The target is an OmpA family protein from Bacteroidota, possibly just one domain of it, and the binder is a nanobody.

Target sequence: MFCCWIFFAAGFYTLLPESGPELSRLIKTMQENPSVEIRLEGHTENFGSKKEQMKLSKNRVKSVKKYLVEKGKIDEKRIDIIAYGGRYPISDGRTDEERAKNRRVEVRITKDK

Starting nanobody: QVQLQESGGGLVQAGGSLRLSCAASGITSRIVQMAWYRQTPGKQRERIAIIDFLGMEYYVDSVKGRFTISRDDAKNTMYLQMNSLIPEDTAVYYCNLLLRKRRGFRSFWGRGTQVTVSS

The two are predicted to dock like this:
């Protein structure tokens, strides 16, 4: 079950200010529904080595998890993470806009009730 | 023209403290991230501390608990408080800004400031 996407700057894993509203909605949902558990799935552009892509996607999911735990007070046991690097693009990346869509963390609901 | 100026480096004995500053001028677009890097001769430049604009701070393990990044948005200035310094912290320290541009992001660097920690 898919919930939302969090986007990133090229080569970076820190949170953009425009991700604030989506993160706030996710936090509110998880606070109001204590049985909800999620998995954060990290992605990158298909640029650089596979090792660098995996490291970047892993750091992206860690950044999102850190925000949910520290700012949202969500129990870390409710948040699983996985990194995919550039293996699963959602666009072919021909334009800057298409490349931006691949720089993401996907939020998947894994338990609800 | 974006310009970054580091200050506060110098020579300090092990166990001591320093506070680095990075003043930015010529900013024409939104800053979305501020970071400190360091580099020793013969090694790659290492990003050691980052602050984003959602209030999150990120540190490499070697400086966690000893270094604190902060910013003053009114002055477009960021700081690195470095405590409990050890000789391994000897490096040139660089500030870095990430600015939003219409077609993505652009990174800007300071010229660096030397920190030397003597035993």
């Amino acid at each position: 079950m898919f919930c939302c996407w969090i986007f990133f700057a090229a080569g970076f894993y820190t949170l953009l200010p425009e991700s604030g509203p989506e993160l706030s909605r996710l936090i509110k949902t998880m606070q109001e529904n204590p049985s909800v558990e999620i998995r954060l799935e990290g992605h990158t552009e298909n640029f650089g080595s596979k090792k660098e892509q995996m490291k970047l996607s892993k750091n992206r999911v860690k950044s999102v998890k850190k925000y949910l735990v520290e700012k949202g007070k969500i129990d870390e046991k409710r948040i699983d993470i996985i990194a995919y690097g550039g293996r699963y693009p959602i666009s072919d990346g021909r334009t800057d806009e298409e490349r931006a869509k691949n720089r993401r963390v996907e939020v998947r609901i894994t338990k609800d009730k | 023209q974006v310009q970054l100026q580091e200050s506060g480096g110098g020579l300090v004995q092990a166990g001591g403290s320093l506070r680095l500053s990075c003043a930015a001028s010529g900013i024409t677009s939104r800053i979305v991230q501020m970071a400190w890097y360091r580099q020793t001769p013969g090694k790659q430049r290492e990003r050691i501390a980052i602050i984003d604009f959602l209030g999150m701070e990120y540190y490499v393990d070697s400086v966690k608990g000893r270094f604190t990044i902060s910013r003053d948005d009114a002055k477009n200035t960021m700081y690195l408080q470095m405590n409990s310094l050890i000789p391994e912290d000897t490096a040139v320290y660089y500030c870095n800004l990430l600015l939003r541009k219409r077609r993505g992001f652009r990174s800007f660097w300071g010229r660096g400031t030397q920190v030397t920690v003597s035993s």

The site combines a loop stretch of the target (A9 and F12 through L16) with helical residues, chiefly P17, E18, G20, S63, K66, Y67, E70 and K71. Numbering runs sequentially along each chain rather than following an antibody scheme. All structures and binding effects here are computed, not measured. Every edit is on the binder and is compared with the baseline, meaning the best design so far.

## Trial 1: L54W

L54W on the binder: predicted binding is up against the starting design. In CDR2, L54 lies against target L15, P17, G20 and Y67. Tryptophan keeps those contacts, hydrogen bonds to the backbone of target L16, and uses its own backbone to bond with target K71. Binder D52 and F53 also settle against target T14 and P17 respectively, while binder V32 leaves target L16. A broad ring plausibly fills this largely nonpolar patch better. W54 joins the baseline.

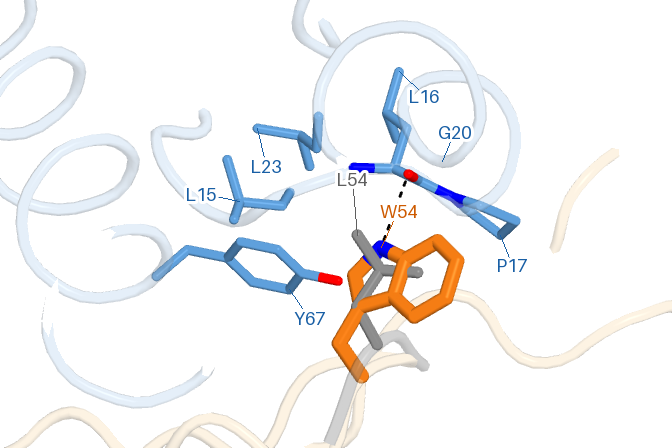
L54W beside target L15, L16, P17, G20, L23 and Y67, with the old side chain gray, the new one orange and target residues blue. Dashes in these pictures mark polar contacts in a single prediction; the text follows the consensus of the predictions, so the two can differ.

## Trial 2: R100Q

The R100Q variant's modelled interaction keeps about the strength of the baseline. In CDR3, the salt bridge from R100 to target E18 becomes a glutamine hydrogen bond, and binder R30 forms its own bridge to E18. Together these may cover for the missing charge. R100 stays.

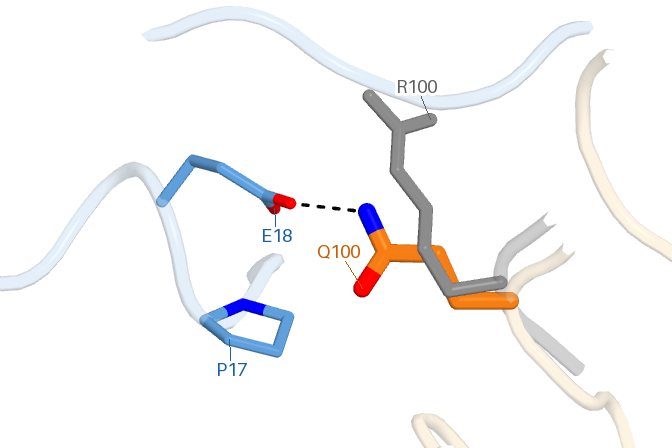
R100Q with target P17 and E18.

## Trial 3: F53Y

When F53Y is introduced, predicted binding holds steady. Either ring at this CDR2 position rests on target P17, a common pairing of aromatic and proline. The added hydroxyl finds no partner, so there is no evident gain, and F53 is kept.

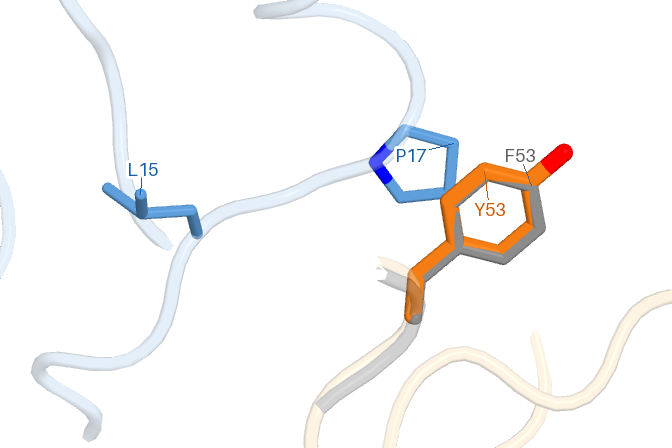
F53Y near target L15 and P17.

## Trial 4: R100G

Computed affinity following R100G turns out lower. Glycine gives up the salt bridge to target E18 and makes no lasting contact. Binder R30 again bridges to E18, so that alone is apparently insufficient. Unlike glutamine, glycine offers no polar side chain, and it may also loosen CDR3. The edit is dropped.

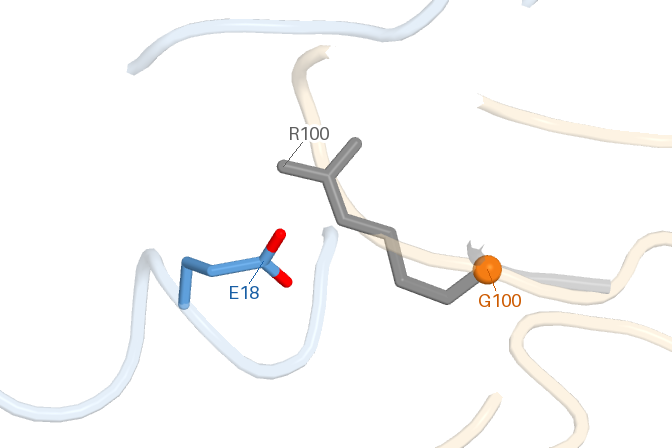
R100G with target E18.

## Trial 5: G104I

A quick pass on G104I: it seems to hurt predicted binding. Neither residue at this CDR3 position has a stable target contact, so the contacts don't explain the result. The loop may need a backbone shape that glycine adopts more easily. G104 stays.

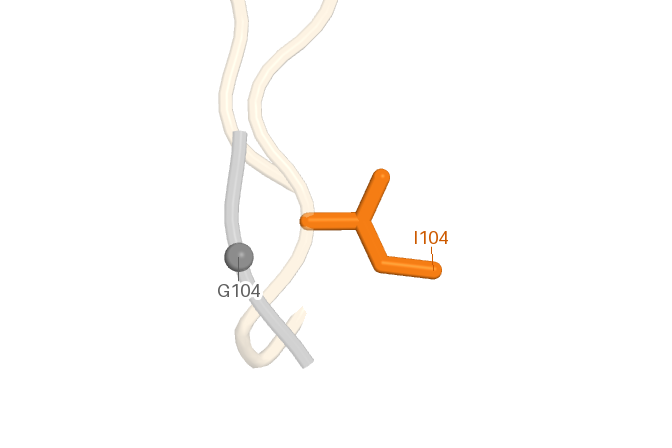
G104I, with no target residue close enough to draw.

## Trial 6: W54F

Here W54F keeps predicted binding about steady. Phenylalanine covers the same target patch, adds contact with L16 and retains the backbone bond to K71. The hydrogen bond to target L16 disappears, as does binder D52's contact with target T14. This suggests that aromatic bulk matters more than that hydrogen bond. The baseline keeps W54.

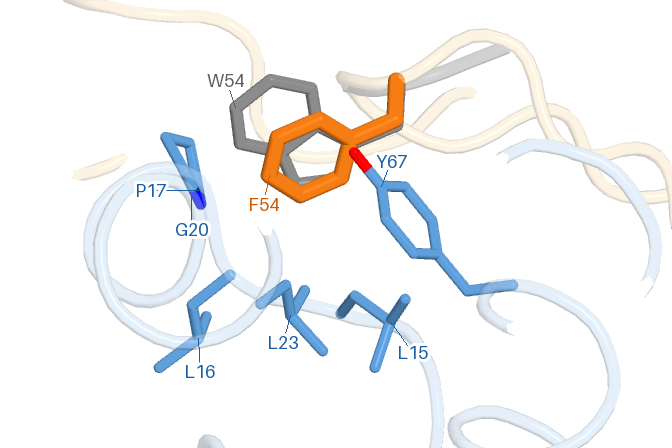
W54F among target L15, L16, P17, G20, L23 and Y67.

## Trial 7: F53Q

F53Q on the binder: predicted binding is sharply down. Phenylalanine rests on target P17, whereas the glutamine variant cannot be placed reliably, so its contacts are unknown. A flexible, polar side chain is probably a poor substitute for the ring, and it is not adopted.

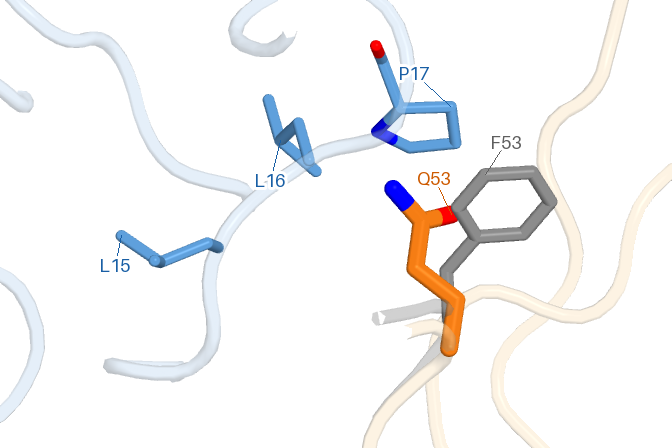
F53Q near target L15, L16 and P17.

## Trial 8: F53V

The F53V variant's modelled interaction loses much of the baseline's strength. Valine still touches target P17, so the contacts alone don't account for the drop. With tyrosine tolerated and glutamine not, the likely requirement is a broad aromatic face rather than just a hydrophobic group. F53 remains.

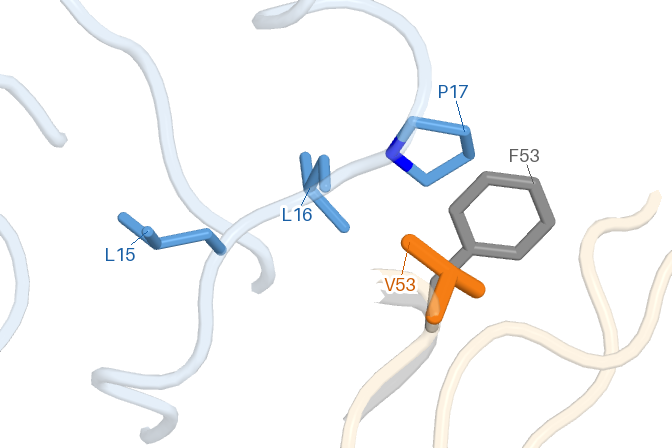
F53V near target L15, L16 and P17.

## Trial 9: I50L, Y58F and F105Y

When I50L, Y58F and F105Y are introduced together, predicted binding declines. In CDR2, L50 keeps target T14 but loses Y13, while F58 keeps target Y13, S63 and K66 but loses T14. In CDR3, Y105 stays on target A9 and L16 and adds a hydrogen bond to E18. Binder R47 also reaches target Y13. Thinner packing around Y13 and T14 may outweigh the gains, but no single edit can be blamed. None is kept.

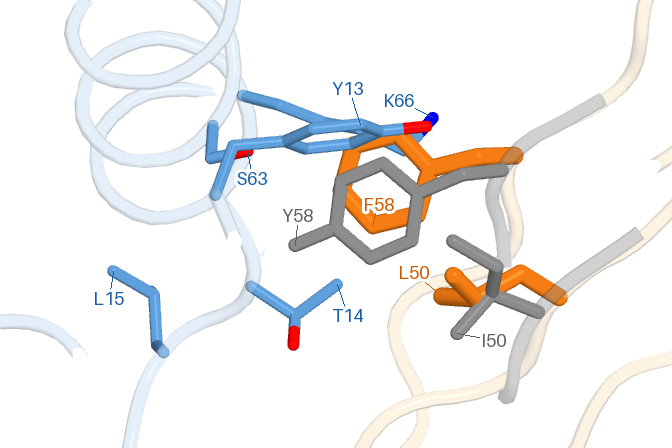
Y58F and I50L with target Y13, T14, L15, S63 and K66.

## Trial 10: D52S

Computed affinity following D52S turns out lower. Both side chains at this CDR2 position touch target T14, and binder Y58 even gains a hydrogen bond to target S63. The contacts leave the loss unexplained, though aspartate may help organize the loop. D52 stays.

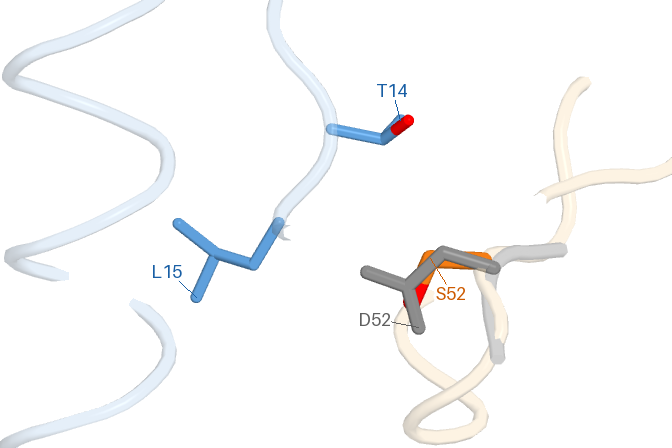
D52S beside target T14 and L15.

## Trial 11: S107Q

A quick pass on S107Q: it seems to help predicted binding. In CDR3, serine has no consistent target contact, but the longer glutamine reaches target F12, already flanked by binder Q33 and L98. Covering more of that ring is the likely benefit. Q107 joins W54 in the baseline.

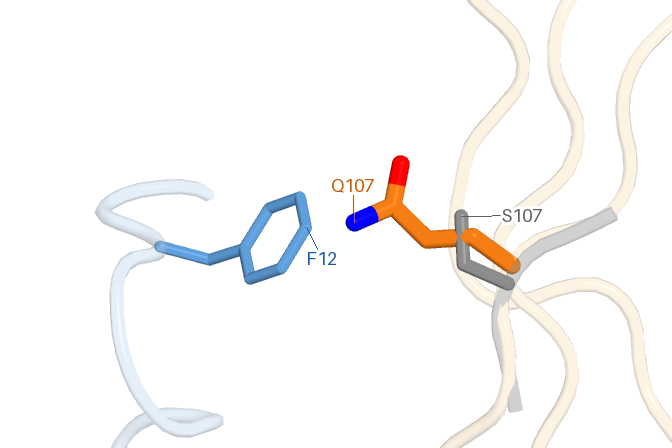
S107Q with target F12.

## Trial 12: I50L, E57T and R100Y

Here I50L, E57T and R100Y together lower predicted binding sharply. L50 retains target Y13 and T14, and T57 in CDR2 retains the backbone bond to target K66. Y100 loses the salt bridge to target E18 and finds no replacement. Elsewhere, binder R47 hydrogen bonds to target Y13, and binder Y58 loses target T14. Losing the polar contact at 100 echoes R100G, but the edits are not separated here. The set is discarded.

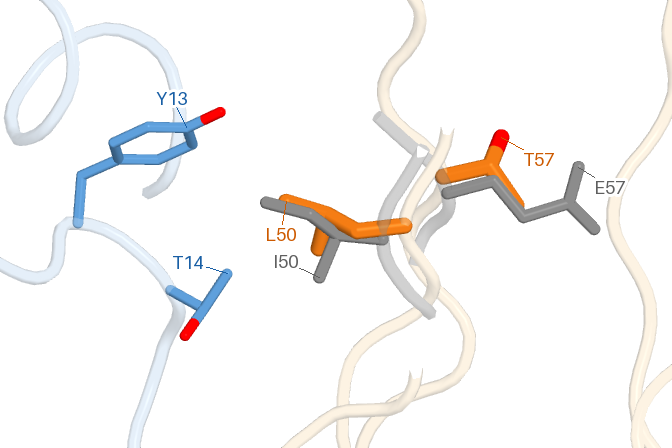
I50L and E57T with target Y13 and T14.

## Trial 13: R30S, M56L and E57T

R30S, M56L and E57T on the binder: predicted binding is up. In CDR1, S30 only grazes target P17, which arginine lay against. In CDR2, L56 matches methionine's contacts with target K66, Y67, E70 and K71, and T57 keeps the backbone bond to K66. Binder V32 regains target L16, and binder W54 adds a hydrogen bond to the backbone of target L15. The binder may sit more snugly, though the credit belongs to the set. All three edits enter the baseline.

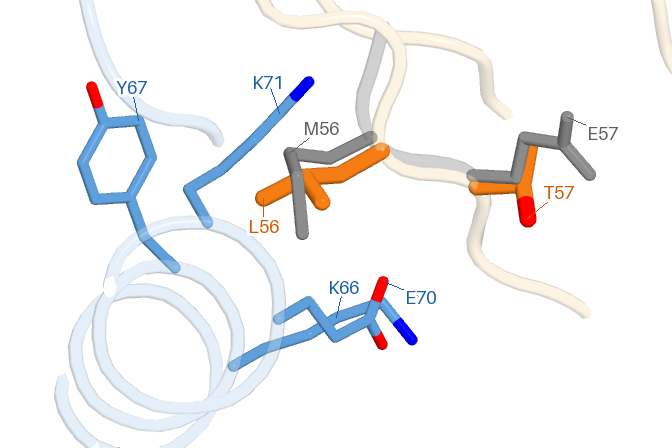
M56L and E57T with target K66, Y67, E70 and K71.

## Trial 14: Q107F

The Q107F variant's modelled interaction is far weaker than the baseline's. Phenylalanine still touches target F12, but binder V32 loses target L16, binder Q33 loses its packing on target T14, and binder W54 loses its bond to target L15. Where serine seems too short, a rigid ring may be too bulky and shift the binder. Q107 stays.

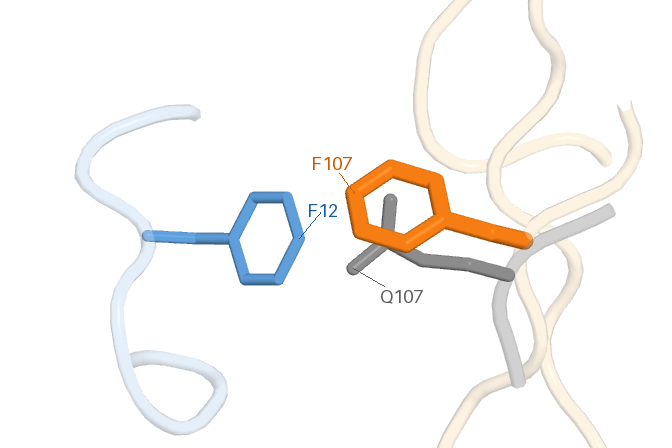
Q107F with target F12.

## Trial 15: Y58S

When Y58S is introduced, predicted binding declines steeply. Tyrosine spans the target's loop and helix, touching Y13, T14, S63 and K66, while serine only brushes Y13. Binder W54 also loses its bonds to the target backbone at L15 and L16, suggesting that the ring at 58 steadies the rest of CDR2. Y58 is retained.

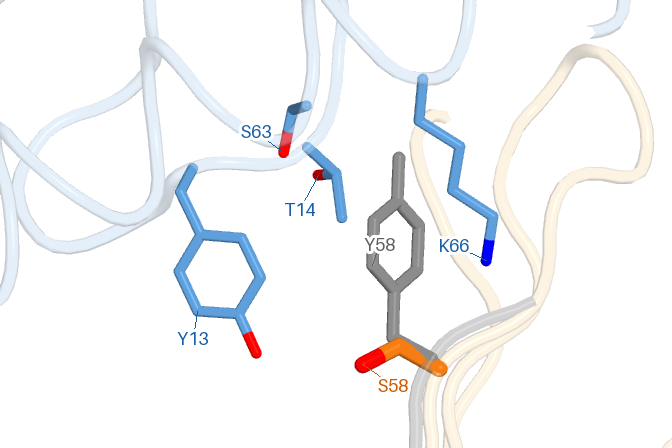
Y58S with target Y13, T14, S63 and K66.

## Trial 16: Q33I

Computed affinity following Q33I turns out much lower. In CDR1, isoleucine still contacts target F12 and T14 but cannot make glutamine's hydrogen bond to T14. Binder R100 gains packing on target E18, yet binder V32, W54 and Q107 lose contacts with target L16, L15 and F12 respectively. The glutamine's hydrogen bond may keep the loops aligned. Q33 stays.

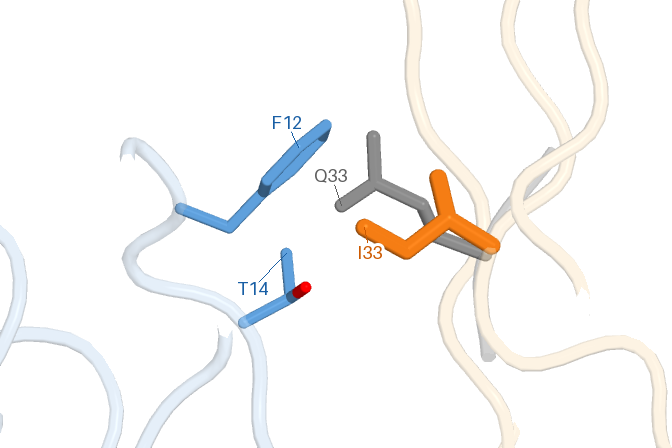
Q33I with target F12 and T14.

## The resulting design

The best design is the one from trial 13, carrying R30S, L54W, M56L, E57T and S107Q. It is predicted to bind far better than the start, with a confidently modelled interface.

Final nanobody: QVQLQESGGGLVQAGGSLRLSCAASGITSSIVQMAWYRQTPGKQRERIAIIDFWGLTYYVDSVKGRFTISRDDAKNTMYLQMNSLIPEDTAVYYCNLLLRKRRGFRQFWGRGTQVTVSS

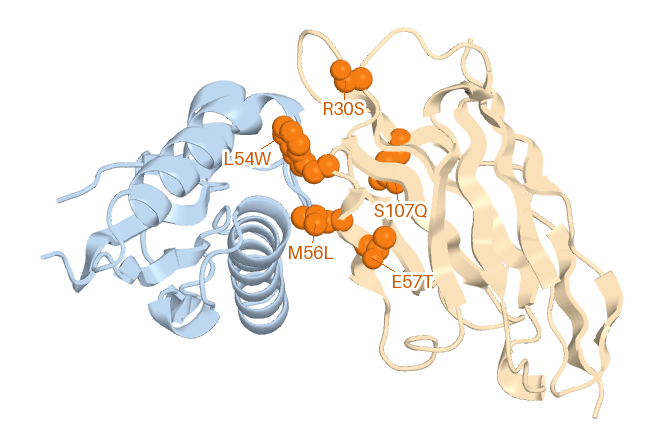
The final complex, with the target pale blue, the binder pale orange and side chains that differ from the start as orange spheres.

## What this target wants

The predictions favor an aromatic CDR2: phenylalanine or tyrosine at 53 against target P17, tryptophan or phenylalanine at 54 over target L15, P17, G20 and Y67, and tyrosine at 58 spanning the target's loop and helix. Binder I50 and D52 sit by target T14, while binder L56 lies along the helix from target K66 to K71.

Around this core, they favor glutamine at 33 to hydrogen bond with target T14, and glutamine at 107 to reach target F12. Position 100 does best with a polar partner for target E18, either arginine or glutamine, although glutamine was tried only with binder R30 present.

The changes they disfavor are removing the ring at 53 or 58, placing isoleucine at 33 or 104, and using serine at 52, glycine at 100 or phenylalanine at 107.